# Fitting a nanobody to a Ref family nuclease

An arginine near the end of the target's last helix was the landmark of this site, with a glutamate one turn back and a tyrosine in the loop just beyond. The target was a Ref family recombination enhancement nuclease from Spongiibacteraceae, or possibly one domain of it, and the binder was a nanobody.

Target sequence: MTLVGRAPTREERLWMDRMVQVGCIVCRLYKKVYTPAEVHHLEGKVKPNAHLLTLPLCPCHHRLPGKAWVSRADGKKVFEAEFMPELDLLEITQALVEEMVLRGYLV

Starting nanobody: QVQLVESGGGLVQPGGSLRLSCAASGSISDFLMIGWYRQAPGEQRESVASMLSSGIALYADSVKGRFTISRDNAKNTVALQMNSLKPEDTAVYYCHALAPVGGRARHYWGQGTQVTVSS

Backbone model:
Amino acid sequence: MTLVGRAPTREERLWMDRMVQVGCIVCRLYKKVYTPAEVHHLEGKVKPNAHLLTLPLCPCHHRLPGKAWVSRADGKKVFEAEFMPELDLLEITQALVEEMVLRGYLV
Amino acid sequence: QVQLVESGGGLVQPGGSLRLSCAASGSISDFLMIGWYRQAPGEQRESVASMLSSGIALYADSVKGRFTISRDNAKNTVALQMNSLKPEDTAVYYCHALAPVGGRARHYWGQGTQVTVSS
Repeated sequence: MTLVGRAPTREERLWMDRMVQVGCIVCRLYKKVYTPAEVHHLEGKVKPNAHLLTLPLCPCHHRLPGKAWVSRADGKKVFEAEFMPELDLLEITQALVEEMVLRGYLV
Repeated sequence: QVQLVESGGGLVQPGGSLRLSCAASGSISDFLMIGWYRQAPGEQRESVASMLSSGIALYADSVKGRFTISRDNAKNTVALQMNSLKPEDTAVYYCHALAPVGGRARHYWGQGTQVTVSS
């Protein structure tokens, strides 16, 4: 049973809006291209910090079964074996967002 | 380990041009971002020009139209063409890269190259 979490705070909404602007982190790292992303919650939406534990993934790497390449919908273990641990992707995404904000790519 | 080495700095008169180059030990196509910061004496380091791995470039307002960032994948370098130089462009220019290494994003800095614009 999936429980509905609390609404995100202003800071959490800003973080998730930046996820959408960053684009798919897998496409950036592995294909070197920008692809529009949606928000993937690593630990569901119930935990107190759930909206900060998020990754930008395009539909193909997030919710659609992998046909040409691995998708998160194929399962966490398969996804992490193909790319890297989700927490490592989060750390990379956080660093990228920080630098993009600093340089003016993001508001 | 990524190493960045700048070159092309020097002394130039106002209105002149310089071309800075940054040679990288890793493939520049694998960087998340690469570009240039500068720091004048007594000031904070500021972003000048940057390029995402996708090729999208961004410039500080103070240099737009005068500076152009470009990359050369064959030479594995990033260059900053600086035209119409002004005394306020005087600074140490640093190459900077953000690169994924071992599941982490790491920041790499060159040693800096001095640009002096003076009559």

Every structure and binding effect here came from a computer model's judgment of the interface, and none was measured. Residues are numbered sequentially along each chain, without an antibody numbering scheme.

At the start, the nanobody's framework and all three binding loops (CDRs) converged on that arginine, Arg103. CDR2 ran along the target's Tyr105, while CDR1 and CDR3 reached its Leu29, Lys32 and the helix around Leu96. A script chose the mutations, and each candidate was compared with the incumbent, the best design so far.

## G35S

The model said G35S greatly weakened the interface. The binder's Gly35, in CDR1, had only grazed the target's Arg103, yet serine left no reliable pose. Glycine may have supplied space or backbone freedom that even a small side chain took away.

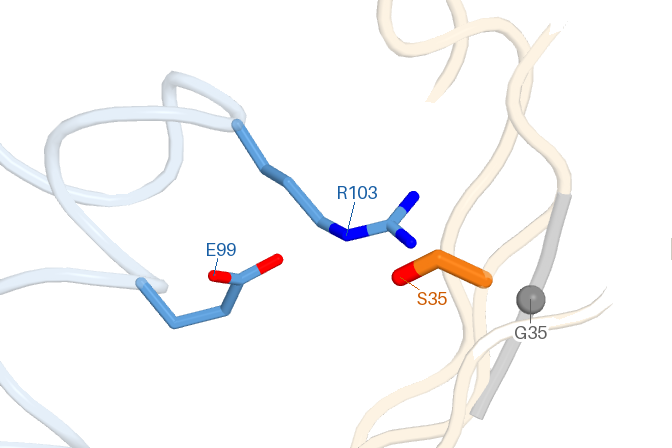
G35S overlaid on the incumbent's pose near target Glu99 and Arg103, with the old side chain gray, the new one orange and target residues blue. Each close-up shows one of several predicted models, with close polar atoms joined by dashes; a bond that most other predictions lack is treated as absent in the text.

## A57F

Per the model, A57F probably lowered affinity sharply. Ala57 in CDR2 had brushed the target's Tyr105, and with phenylalanine the complex could not be placed confidently. The ring may have been too bulky, though so faint a contact explained little.

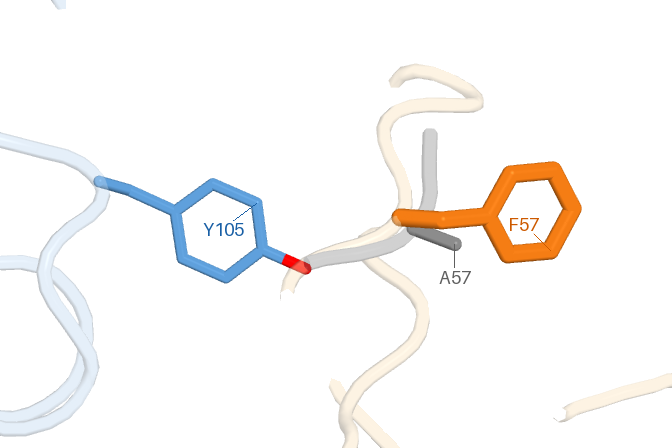
A57F overlaid on the incumbent's pose, with target Tyr105.

## L58V

With L58V, predicted binding was far looser. Leu58 in CDR2 had rested against the target's Gly104 and Tyr105, with a backbone hydrogen bond to the latter. Valine gave no convincing pose, perhaps because it branches right beside the backbone and has less reach.

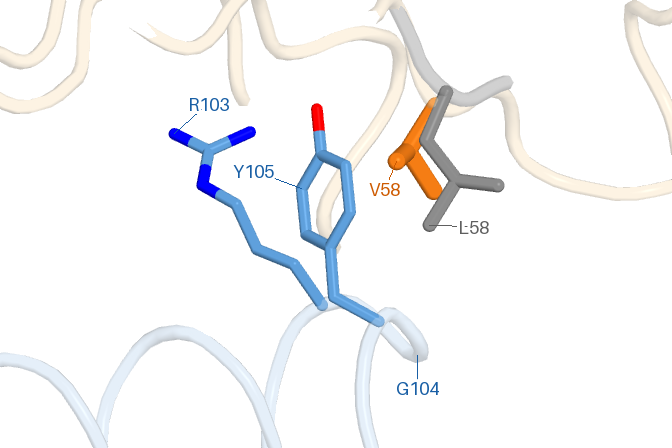
L58V overlaid on the incumbent's pose, with target Arg103, Gly104 and Tyr105.

## S54R

S54R left the modelled interface much weaker. Ser54 in CDR2 had sat at the edge of the target's Lys32, and arginine produced no dependable arrangement. Adding positive charge near a lysine plausibly caused repulsion.

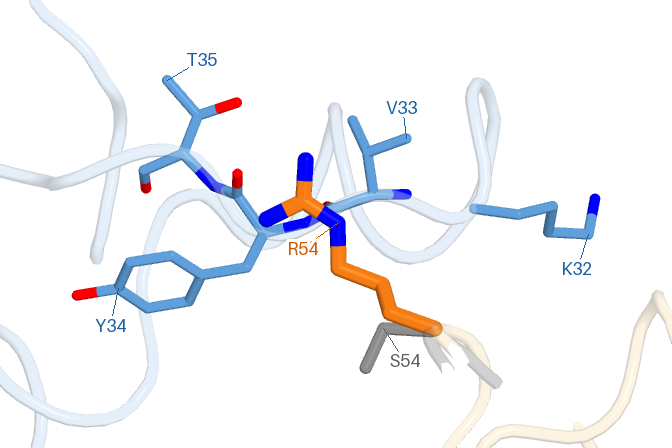
S54R overlaid on the incumbent's pose, with target Lys32, Val33 and Tyr34.

## S50R

Computed affinity fell steeply with S50R. Ser50 in CDR2 had nestled against the target's Arg103 and Tyr105, hydrogen bonding to the tyrosine through both backbone and side chain. The substitution left the pose uncertain, and a long cation probably fitted badly beside the target's own arginine.

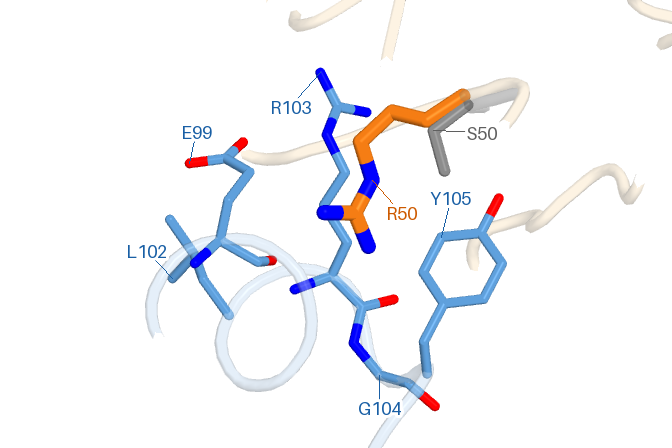
S50R overlaid on the incumbent's pose, with target Glu99, Arg103 and Tyr105.

## M51E + L98F

This pair was predicted to bind far more loosely. Met51 in CDR2 had hardly met the target's Tyr105, while Leu98 in CDR3 had leaned on its Leu96. No trustworthy complex emerged, and either the new charge or the larger ring could have been responsible.

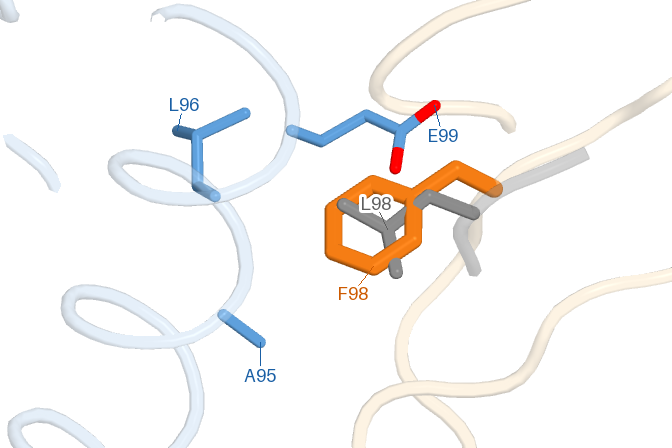
L98F with target Ala95, Leu96 and Glu99.

## L52W

The model said L52W badly weakened the interface. Leu52 in CDR2 had made a hydrophobic contact with the target's Tyr105. Tryptophan is hydrophobic too, but it gave no settled pose, suggesting that its double ring was too large here.

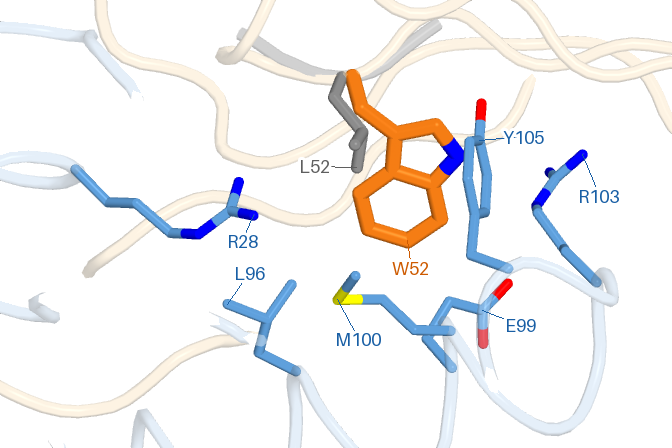
L52W overlaid on the incumbent's pose, with target Leu96, Met100 and Tyr105.

## S50D + L58I + H96R

Per the model, this trio probably cost a great deal of affinity. The binder's Ser50 and Leu58 had held the target's Tyr105, while His96 in CDR3 had touched its Glu99 and hydrogen bonded to its Arg103. With all three changed, no reliable pose remained and no single culprit could be named.

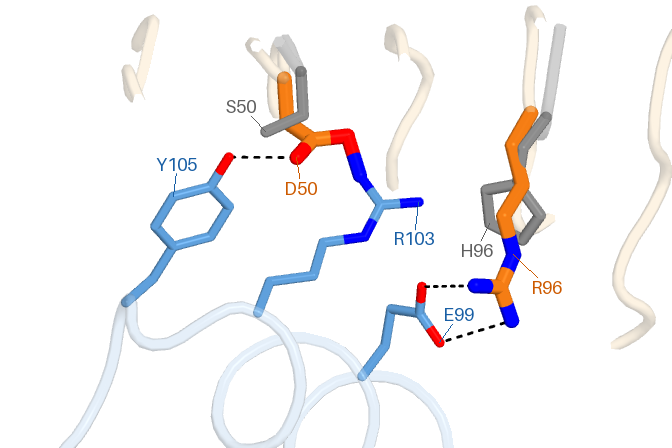
S50D and H96R with target Glu99, Arg103 and Tyr105.

## D30G + L32W

Predicted binding was much looser with D30G + L32W. In CDR1, Asp30 had formed a salt bridge with the target's Lys32, and Leu32 had lain against its Leu29. The candidate removed a charge pair and enlarged a hydrophobic side chain at once, and it could not be positioned with confidence.

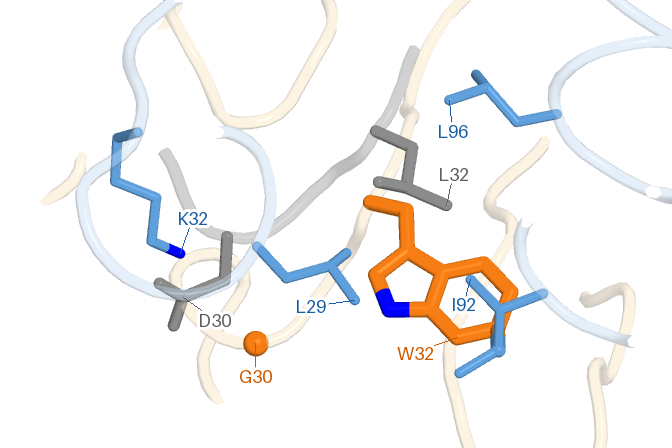
L32W and D30G with target Leu29, Lys32 and Leu96.

## M33D + A57T

The model said M33D + A57T strengthened the interface. Met33 in CDR1 had packed against the target's Glu99, Arg103 and Tyr105. Aspartate instead formed a salt bridge with Arg103, despite lying close to the similarly charged Glu99. The binder's Trp36 gained a backbone hydrogen bond to Arg103, and its His96 lost a hydrogen bond to that arginine.

Thr57 in CDR2 only skimmed the target's Tyr105, as alanine had. The salt bridge was therefore the likelier explanation, although neither mutation was tested alone. Both entered the incumbent.

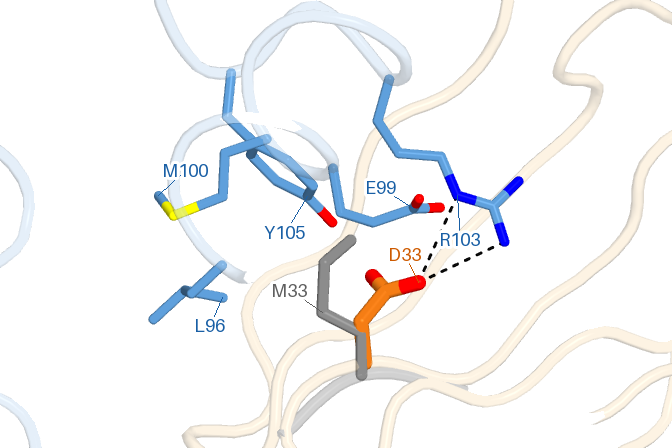
M33D with target Glu99, Arg103 and Tyr105.

## R104L

R104L probably lowered affinity severely, according to the model. Arg104 in CDR3 had lain against the target's Glu91, and leucine yielded no credible pose. Losing a positive charge beside that acid was a plausible cause.

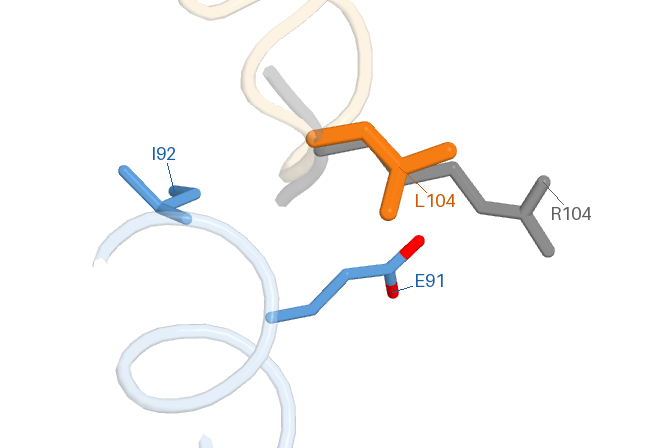
R104L overlaid on the incumbent's pose, with target Glu91 and Ile92.

## L32Y + T57V + A105F

These three were expected to loosen binding greatly. The binder's Leu32 had met the target's Leu29, Thr57 had brushed its Tyr105, and Ala105 in CDR3 had sat against its Ile92. The pose became uncertain. Two new rings may have crowded the hydrophobic contacts, but the effects could not be separated.

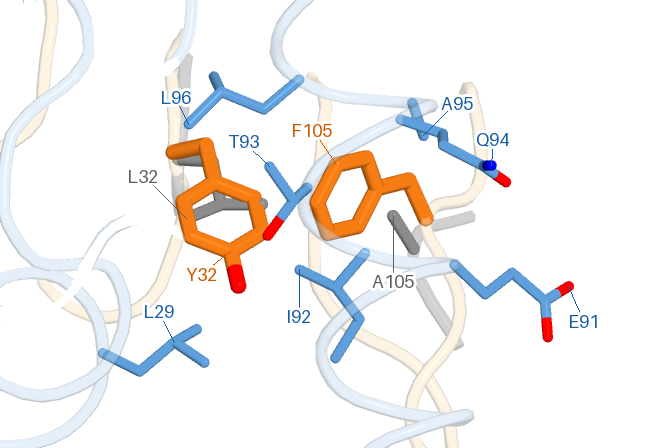
L32Y and A105F overlaid on the incumbent's pose, with target Leu29, Ile92 and Leu96.

## L58N

The modelled interface grew stronger with L58N, which joined the incumbent. Like leucine, the binder's Asn58 packed against the target's Tyr105 and kept the backbone hydrogen bond to it. Its amide also hydrogen bonded to the backbone of the target's Arg103 and Gly104.

Backbone groups at the end of a helix often lack partners, which may explain the gain. Asparagine also branches at the same point as leucine, whereas the valine and isoleucine tried earlier branch closer to the main chain and offer no polar group.

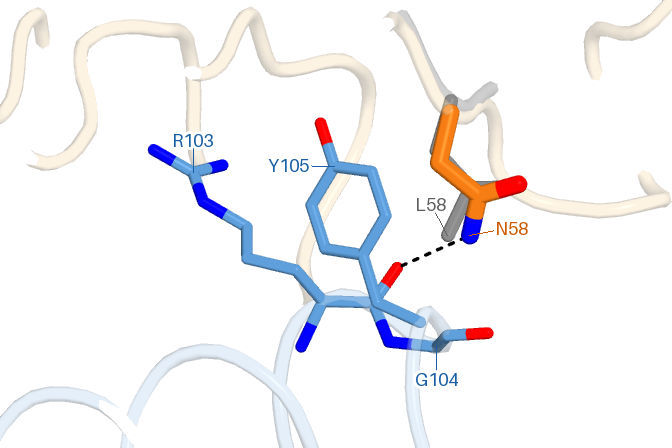
L58N with target Arg103, Gly104 and Tyr105.

## S29R + S50T

Per the model, S29R + S50T probably cut affinity heavily. Ser29 in CDR1 had made glancing contact with the target's Lys32, and Ser50 had been hydrogen bonded to its Tyr105. No dependable pose followed. Arginine may have repelled the lysine, or threonine's extra methyl may have disturbed the fit.

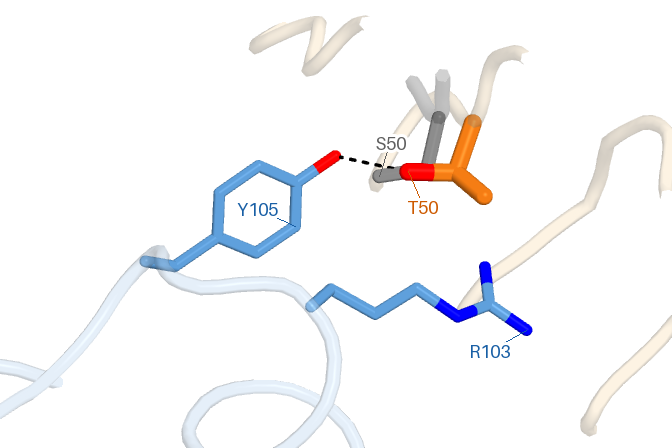
S50T with target Arg103 and Tyr105.

## S54D + A99I + R106V

This combination was predicted to bind more tightly and became the incumbent. Ser54 in CDR2 had barely reached the target's Lys32 and Tyr34, whereas Asp54 formed a salt bridge with its Arg28 and settled against its Val33 and Tyr34. The binder's Asp33 also gained packing against the target's Arg103, while Leu32 lost contact with target Arg28 and His96 lost a hydrogen bond to target Glu99.

CDR3 positions 99 and 106 had no lasting target contact before or after, though indirect effects remained possible. A preference for acid at position 54 would fit both this result and the earlier one with arginine.

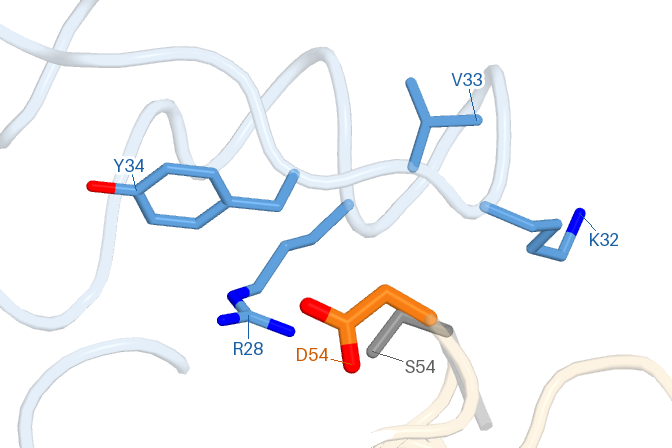
S54D with target Arg28, Lys32, Val33 and Tyr34.

## G35E + S50W

The model said G35E + S50W made the interface far weaker. Glu35 turned glycine's faint contact with the target's Arg103 into a salt bridge, but sat near its Glu99. Trp50 packed against the target's Arg103 and Tyr105 without serine's hydrogen bonds to the tyrosine.

The binder's Asp33 lost its packing against those same glutamate and arginine residues, while its Leu32 and His107 gained contacts along the target's helices. The new contacts apparently could not repay the disruption at the center.

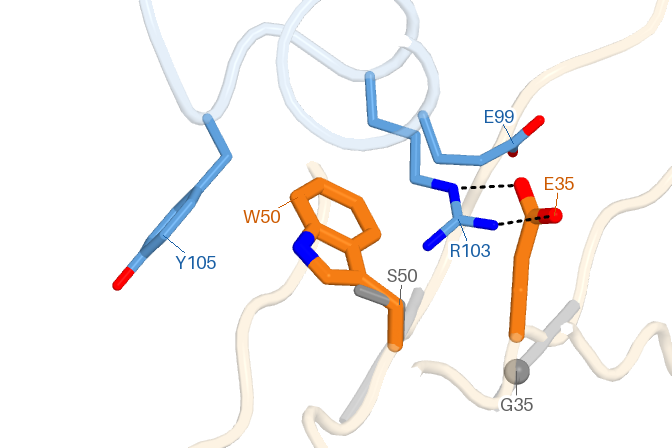
S50W and G35E with target Glu99, Arg103 and Tyr105.

## L98P

Computed affinity dropped a long way with L98P. Leu98 in CDR3 had rested on the target's Leu96 and Glu99, and proline left no convincing pose. It probably gave up that packing and may also have distorted the loop.

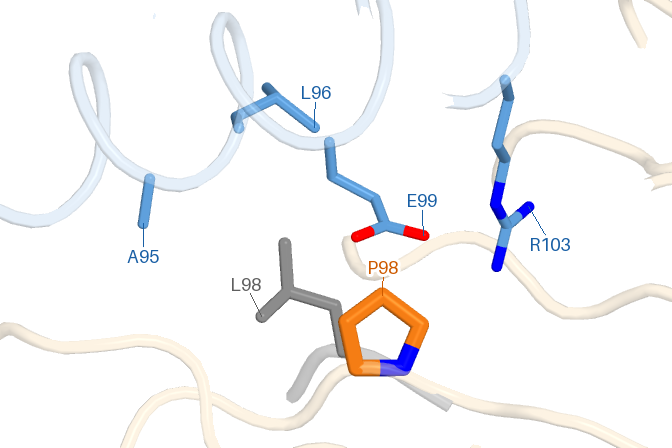
L98P with target Ala95, Leu96 and Glu99.

## D30E + L98S + P100V

With these mutations, predicted binding was much looser. Glu30 in CDR1 only grazed the target's Lys32, losing aspartate's salt bridge despite having the same charge. In CDR3, Ser98 gave up leucine's contact with target Leu96 and scarcely reached target Glu99, while Val100 met target Ile92 instead of proline's partner, Leu29. The binder's Ser29 gained a backbone hydrogen bond to target Lys32, which seemingly did not offset the combined losses.

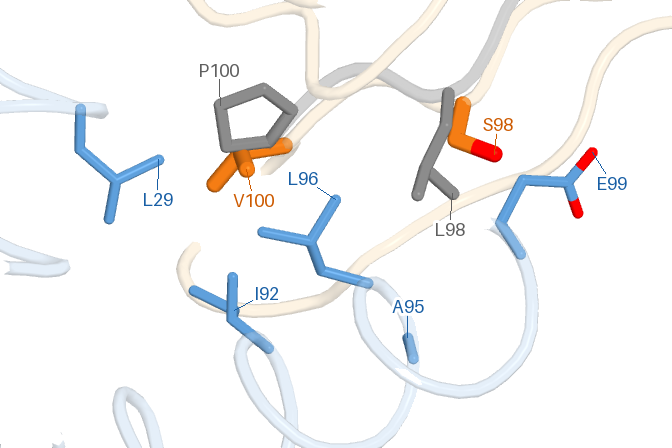
L98S and P100V with target Leu29, Ile92, Leu96 and Glu99.

## S29W + G35W + S50Y

This set greatly weakened the modelled interface. The binder's Ser29 and Gly35 had lightly touched the target's Lys32 and Arg103, respectively, and Ser50 had hydrogen bonded to its Tyr105. No reliable pose remained, perhaps because three large rings replaced three very small residues.

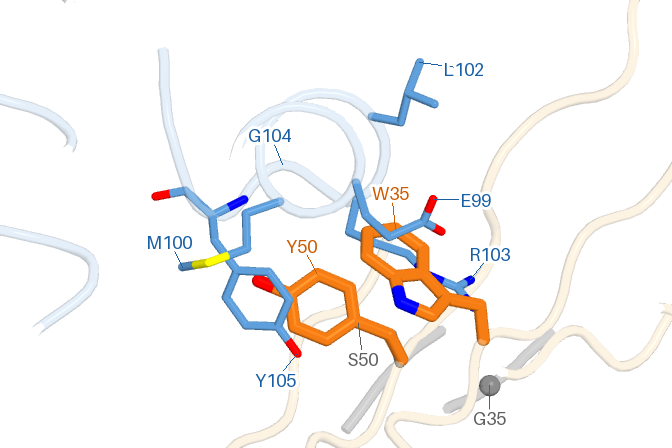
S50Y and G35W overlaid on the incumbent's pose, with target Glu99, Arg103 and Tyr105.

## The final design

The best design carried M33D + S54D + A57T + L58N + A99I + R106V. It was modelled with a confident interface and predicted to bind far better than the starting nanobody.

Final sequence: QVQLVESGGGLVQPGGSLRLSCAASGSISDFLDIGWYRQAPGEQRESVASMLSDGITNYADSVKGRFTISRDNAKNTVALQMNSLKPEDTAVYYCHALIPVGGRAVHYWGQGTQVTVSS

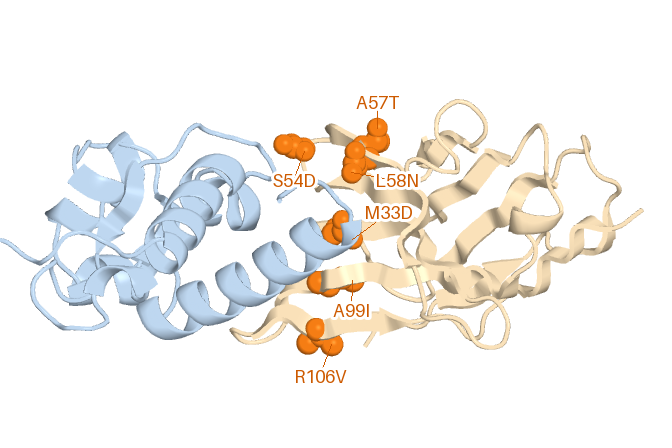
The whole final complex, with the target pale blue, the binder pale orange and side chains that differ from the start as orange spheres.

## What this target wanted

The predictions favored compact polar residues around the target's Arg103 and Tyr105: aspartate at binder position 33, serine at 50 and asparagine at 58. Asn58 was the only gain isolated by a single mutation. The framework's Trp36, Tyr37, Ser47 and Ala49 completed the hydrogen bonding around target Arg103 and Glu99.

Farther out, the favored design paired opposite charges, with binder Asp30 at target Lys32, Asp54 at target Arg28 and Arg104 at target Glu91. Modest hydrophobic side chains did much of the packing. The binder's Leu32 and Leu98 met target Leu96, Leu52 met target Met100 and Tyr105, Pro100 met target Leu29, and Ala105 met target Ile92.

The predictions argued against arginine at binder positions 50 and 54, valine at 58, proline at 98 and leucine at 104. They also favored keeping Gly35 and Ser50, since every candidate that altered either fared much worse. The same held for every candidate that added an aromatic ring, although only those at 52 and 57 were tested alone.